The target is a bacterial protein annotated as containing a pyridoxamine 5'-phosphate oxidase N-terminal domain, and the binder is a 117-residue nanobody.

Target sequence: MSDTQRDAFLDEVRVAVLVIERADKGPLCAPVWYRYADGAFQISMENDSAKAVLLRRAGRASLCVQDESIPYRYVTAEGPIEVEVIGGEVRHELVREMASRYLGDELGRQYADGYPPELEGGALVTLRPRRWRTEMY

Starting nanobody: QVQLVESGGGLVQAGDSLRLSCAASGRTSSIILMGWFRQAPGKERERVASIVVRNGNTDYADSVKGRFTISRDNAKRTLYLQMNTLKPEDTAVYYCAALAEYVNMYWGQGTQVTVSS

Computed backbone of the complex, before any changes:
């Protein structure tokens, strides 16, 4: 893919697989919602989650986004990770935007009500790709 | 990680009431939203009602407002759908659903509701 084709692919609504190294086991693989903007992946999670703990420890991750329809396509990215604790209002707005994108407006609004602005404990994960791999089959 | 089992479906007459139950087991503490969906033959699955676990807020499809009531028993980890004033167009397979953090959506196997005239 060209850089433009890659960015257009990532801008479509797709579930990513986040891959996080572990010291004593094979890597953790977790499906995640993401936002791709300004050359970075942004992922919301609980600050005390296993994913957040492992990401802080590793300081890096890989991510795969694929299209399972013919012709098959995928994008992988790997690079440094930052985990930022975010306030409840910031987390609520991020979840509302992401849930509307992935679930549609109606279900997304209801999902976001499960993360009200007064609820703390959110983290924003930013992956800045240092390496890309893109393929079309 | 979450199992959902529906019960309470059956054959009823138009105007009757029916109560559906959904027992949740497994890692239920991660559930954010629960709901009932239905699918009639040849149609897409549609949302009937939903409830936010943390605060109990409910929402309903327009076609069932005032007739159906969603509720949840936290202690029993059971979701209910009280269906009153049933109509033939309510005939469908009813599915319990739970949405956990982000991508984790779980479905039951469904229970048939048939409403005869």
């Amino acid at each position: 893919m060209s850089d433009t084709q890659r960015d257009a692919f990532l801008d479509e609504v797709r579930v990513a697989v986040l891959v996080i190294e572990r010291a004593d086991k094979g890597p953790l693989c977790a499906p995640v919602w993401y936002r791709y903007a300004d050359g970075a992946f942004q992922i919301s999670m609980e600050n005390d989650s296993a994913k957040a703990v492992l990401l802080r420890r590793a300081g890096r991750a890989s991510l795969c986004v694929q299209d399972e329809s013919i012709p098959y396509r995928y994008v992988t990215a790997e690079g440094p990770i930052e985990v930022e604790v975010i306030g409840g209002e910031v987390r609520h707005e991020l979840v509302r935007e992401m849930a509307s994108r992935y679930l549609g407006d109606e279900l997304g609004r209801q999902y976001a009500d499960g993360y009200p602005p007064e609820l703390e404990g959110g983290a924003l994960v930013t992956l800045r790709p240092r390496r890309w791999r893109t393929e079309m089959y | 990680q979450v199992q959902l089992v529906e019960s309470g479906g059956g054959l009823v007459q138009a105007g009757d009431s029916l109560r559906l139950s959904c027992a949740a087991s497994g890692r239920t503490s991660s559930i954010i939203l629960m709901g009932w969906f239905r699918q009639a033959p040849g149609k897409e699955r549609e949302r009937v009602a939903s409830i936010v676990v943390r605060n109990g807020n409910t929402d309903y499809a327009d076609s069932v407002k005032g007739r159906f009531t969603i509720s949840r028993d936290n202690a029993k980890r059971t979701l209910y759908l009280q269906m009153n004033t049933l109509k033939p167009e309510d005939t469908a397979v009813y599915y319990c659903a739970a949405l956990a953090e982000y991508v984790n959506m779980y479905w039951g196997q469904g229970t048939q509701v048939t409403v005869s005239s």

The site combines a helical stretch of the target (L103, E106, L107, Q110, Y111, D113, G114), the loop after it (Y115, P116, L119) and a hydrophobic patch (V15, P31, V32, W33). Numbering is sequential along each chain rather than by an antibody scheme, and mutations are always in the nanobody. All structures and binding changes here are a computer model's predictions, not experimental observations.

## Variant 1: L33->N and L99->V

Nanobody L33 in CDR1 rests on target Q110, and L99 in CDR3 on target L103 and Y111. Against the starting design, the pair is predicted to be far worse and is dropped. The model cannot place it reliably. One leucine turns polar and the other gets shorter, so both changes could cost hydrophobic contact with the helix.

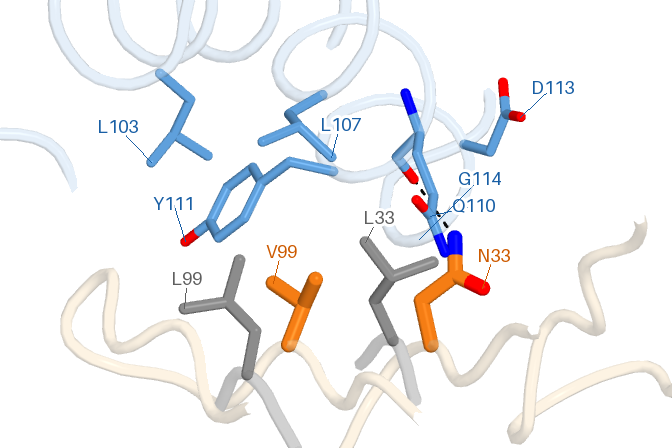
L33->N and L99->V near target L103, Q110 and Y111, with old side chains gray, new ones orange and target residues blue. In every panel, a dashed line is a polar contact in that particular model; some don't hold up in repeat predictions, and the text doesn't count them.

## Variant 2: Y102->F and N104->D

In CDR3, Y102 lies against target W33, S44 and Y111, hydrogen bonds to S44, and makes a backbone hydrogen bond to Y111. N104 has no lasting contact. Following these mutations, predicted binding is about as strong as before, so the starting design stays.

F102 loses the S44 hydrogen bonds but keeps the other contacts, adding packing on target V95 and a backbone bond to W33. D104 still makes no lasting contact. The tyrosine hydroxyl looks dispensable.

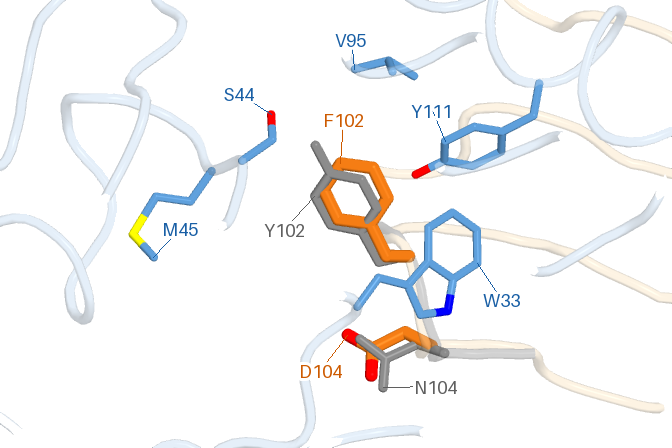
Y102->F and N104->D, shown with target W33, S44, V95 and Y111.

## Variant 3: L33->N

This time the leucine lying on target Q110 changes alone. Per the model, it probably lowers affinity sharply, and no dependable pose emerges. Asparagine is similar in size but polar, which suggests that this spot needs a nonpolar surface. This mutation could account for variant 1 by itself, leaving the effect of L99->V unknown.

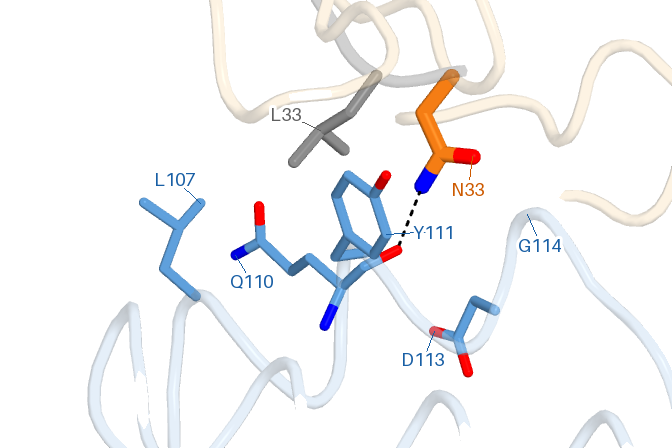
L33->N beside target L107, Q110 and Y111.

## Variant 4: E101->D and Y102->R

CDR3's E101 sits near the like charge of target E46, while Y102 contacts target W33, S44 and Y111. The computed call is binding much weakened relative to the start, with no clear placement. Aspartate retains the negative charge, and arginine brings a positive one into largely hydrophobic surroundings. Either could be responsible.

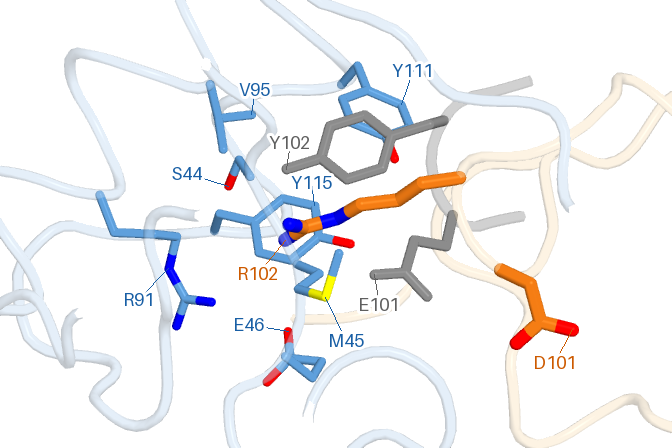
E101->D and Y102->R laid onto the earlier pose, near target S44, E46 and Y111.

## Variant 5: S50->A and A100->W

S50 in CDR2 hydrogen bonds to target Q110, and A100 in CDR3 just grazes target Y111. The prediction comes out as a major setback, without a trustworthy complex. Alanine removes the hydroxyl, and tryptophan may be too bulky for the space, but their effects cannot be separated.

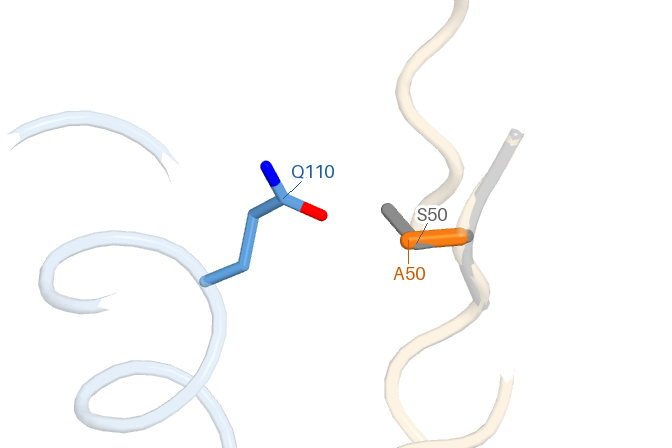
S50->A laid onto the earlier pose, next to target Q110.

## Variant 6: R54->E and Y102->F

R54 in CDR2 hydrogen bonds to the backbone of target G114 and lies along P116 and L119. Y102 again loses the hydroxyl it has near target S44. This variant is expected to bind far less tightly than the starting design, and its pose is uncertain.

Since F102 is tolerated in variant 2, suspicion falls on R54->E. Glutamate is shorter, oppositely charged and unable to donate a hydrogen bond to a backbone carbonyl.

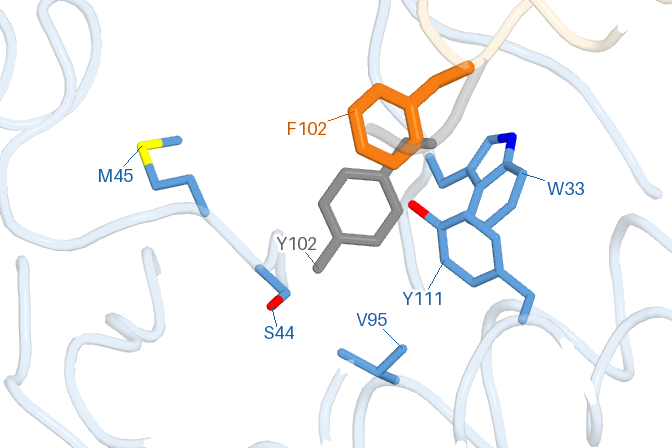
Y102->F among target W33, S44, V95 and Y111.

## Variant 7: R54->Q and Y102->D

These replace the arginine reaching the target's G114 and P116 and the ring resting on its W33 and Y111. Compared with the start, the modelled result is far worse, with no convincing pose. Glutamine may lack arginine's reach, and partly burying an aspartate is usually costly.

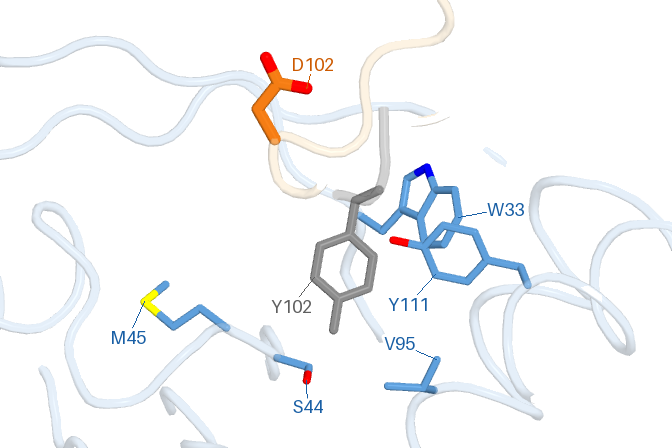
Y102->D laid onto the earlier pose, with target W33, S44 and Y111.

## Variant 8: R54->P and Y102->N

The same two residues change, putting the contacts with the target's loop and with its W33 and S44 at stake. With these mutations the nanobody is predicted to bind more weakly, though the drop is smaller than in variant 7. Again the model settles on no pose. Proline cannot supply arginine's hydrogen bond, but there are no contacts to explain the milder loss.

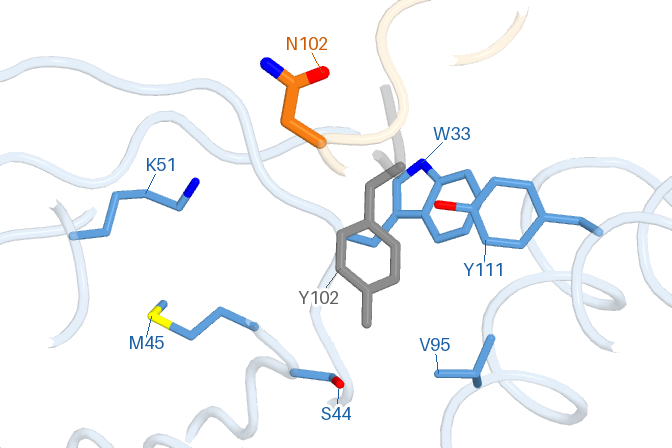
Y102->N laid onto the earlier pose, with target W33, S44 and Y111.

## Variant 9: D59->L

D59 in CDR2 forms a salt bridge with target R109 and touches Q110, but also sits close to the negative E106. According to the model, the mutation probably boosts affinity, and this becomes the best design so far.

L59 packs against target E106 and Q110. Nanobody S50 and N57 gain backbone hydrogen bonds with Q110, and L33 reaches target L107. Meanwhile framework R47 stops packing on E106, and Y102 loses its bond to the target's S44 backbone. Relieving charge repulsion and adding nonpolar contact apparently outweigh the lost salt bridge.

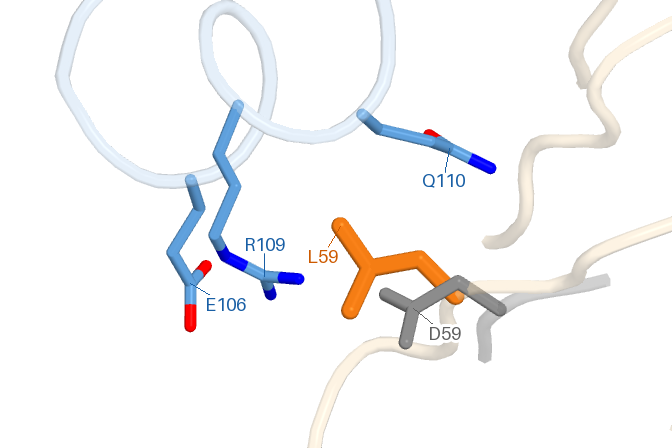
D59->L beside target E106, R109 and Q110.

## Variant 10: V52->E and L59->I

V52 in CDR2 sits on target Q110 and D113, and the new L59 on E106 and Q110. Binding is called much weaker than for the best design so far, and the prediction offers no reliable pose. Glutamate would put a negative charge beside D113, a plausible cause, although isoleucine's earlier branching may also fit poorly.

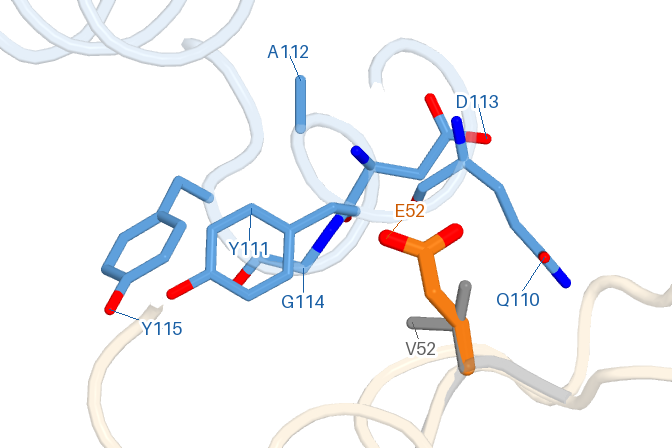
V52->E laid onto the earlier pose, near target Q110 and D113.

## Variant 11: L33->I and S50->Q

L33 now touches target L107 and Q110, while S50 bonds to Q110 through both side chain and backbone. The computed outcome is a large setback, with the placement unresolved, so the D59->L design stays. Both mutations alter the shape presented to Q110, and the fit there may be too close for a longer or differently branched side chain.

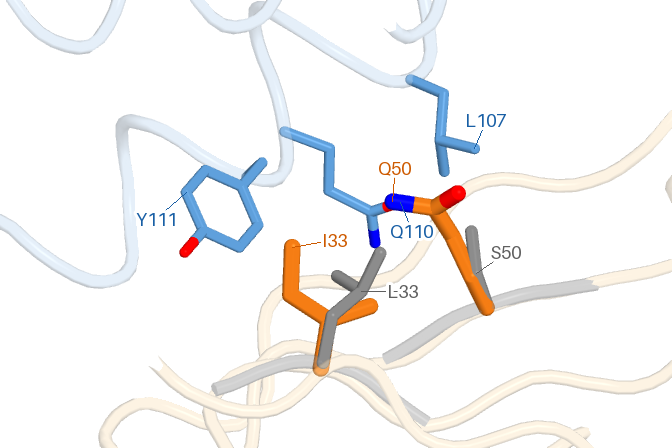
L33->I and S50->Q laid onto the earlier pose, with target L107, Q110 and Y111.

## Variant 12: Y102->S and V103->P

Y102 currently packs against target W33, S44, V95 and Y111, and its CDR3 neighbour V103 against target V15, P31 and W33. This variant is predicted to bind more tightly than the best design so far, and both mutations carry forward.

S102 keeps only the W33 contact and the backbone bond to Y111. P103 holds valine's contacts and adds target V32, while nanobody L33 picks up Y111. Proline may stiffen the loop in a useful shape, though neither mutation is tested alone. Evidently position 102 can do without a ring, at least beside proline.

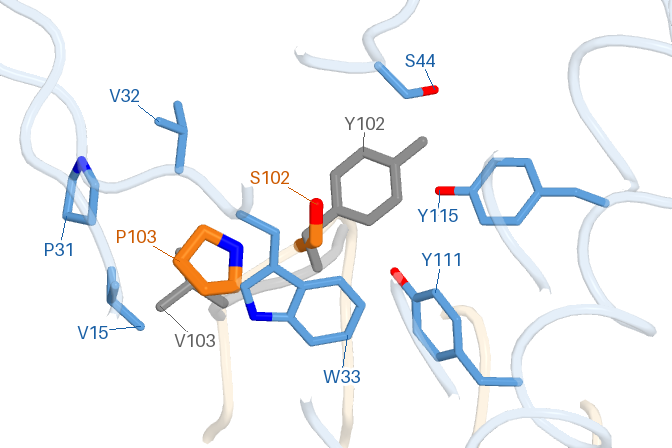
Y102->S and V103->P against target V15, P31, V32, W33 and Y111.

## Variant 13: I32->L and V52->M

I32 in CDR1 contacts target Y111, G114 and Y115, and V52 contacts target Q110 and D113. Relative to the best design so far, the model rates the pair far worse, and it is discarded.

L32 retains only Y111, and M52 shifts onto Y111 and G114. A few contacts appear elsewhere, but nanobody R54 loses target P116, A100 loses its backbone bond to Y111, and S102 leaves W33. These seemingly conservative swaps probably nudge the whole binder out of position.

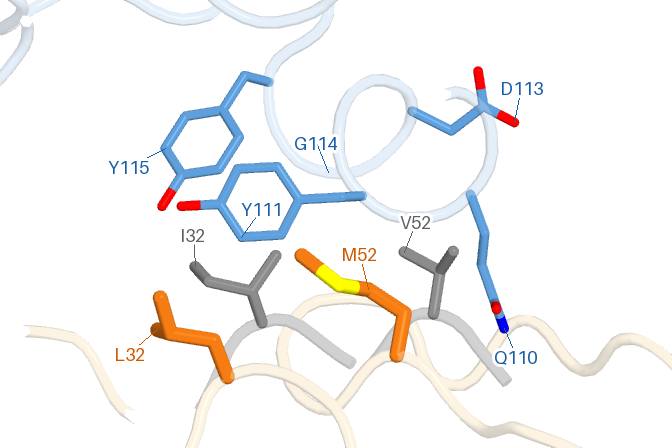
I32->L and V52->M near target Q110, Y111, D113, G114 and Y115.

## Variant 14: L99->Y and M105->E

L99 lies on target L103 and Y111, while M105, also in CDR3, has no consistent contact. After these mutations the nanobody is expected to bind more strongly, making this the best design so far.

Y99 keeps both contacts and adds target L107, whereas E105 only brushes L103. The larger ring plausibly covers more of the helix's hydrophobic face, but a contribution from E105 cannot be excluded.

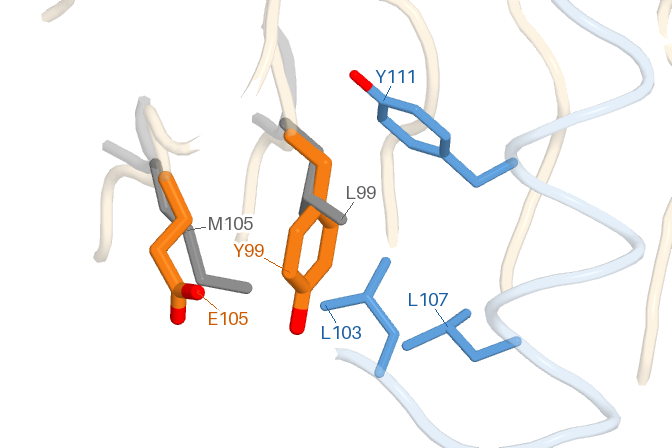
L99->Y and M105->E with target L103, L107 and Y111.

## Variant 15: S50->K and P103->L

S50 hydrogen bonds to target Q110, and P103 nestles against target V15, P31, V32 and W33. Per the model, this pair probably cuts affinity steeply and leaves no credible pose. Lysine may crowd Q110, while leucine adds bulk and removes proline's rigidity.

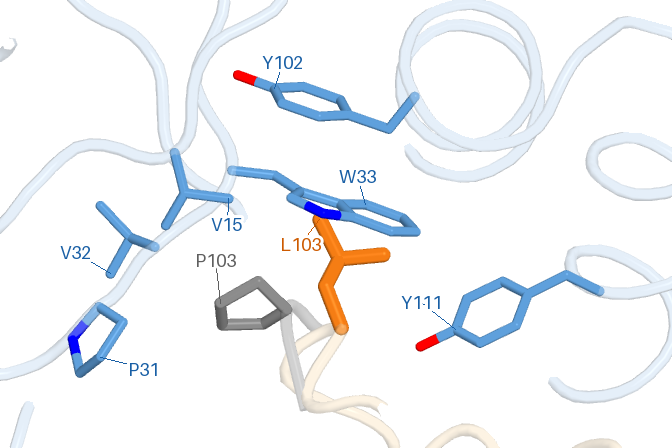
P103->L laid onto the earlier pose, against target V15, P31, V32 and W33.

## What the target wants

The best design overall is variant 14, carrying D59->L, L99->Y, Y102->S, V103->P and M105->E. It is predicted to bind far better than the start, with a confidently modelled interface.

Final nanobody: QVQLVESGGGLVQAGDSLRLSCAASGRTSSIILMGWFRQAPGKERERVASIVVRNGNTLYADSVKGRFTISRDNAKRTLYLQMNTLKPEDTAVYYCAAYAESPNEYWGQGTQVTVSS

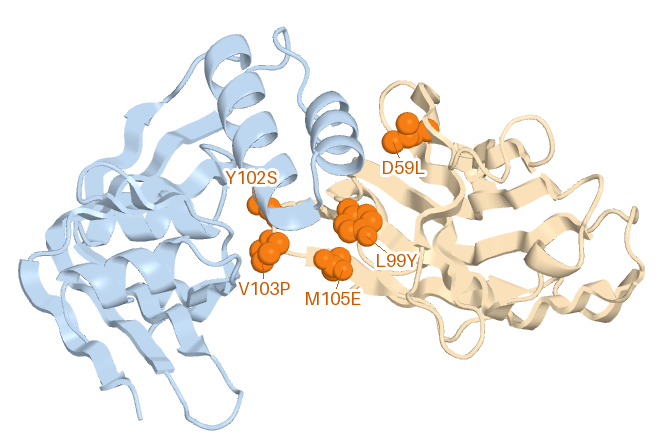
The final complex, with the target pale blue, the binder pale orange and side chains that differ from the start as orange spheres.

The predictions favor close nonpolar packing along the target's helix: nanobody L33 and Y99 over target L107 and Y111, I32 against Y111 and Y115, and leucine rather than aspartate at 59 beside E106, which forms a salt bridge with nanobody R47. Target Q110 is a hub, flanked by a compact V52 and hydrogen bonded by S50 and N57. At the edges, the favored residues are a long, hydrogen-bond-donating R54 at the target's G114 loop and a compact P103 on the patch around W33. Position 102 accepts an aromatic ring or, beside proline, serine, keeping its backbone bond to Y111 either way.

The clearest thing to avoid is a polar asparagine at 33. The predictions also disfavor replacing S50 or R54, enlarging 52, and putting charge at 102, although that evidence comes from paired mutations and is less certain.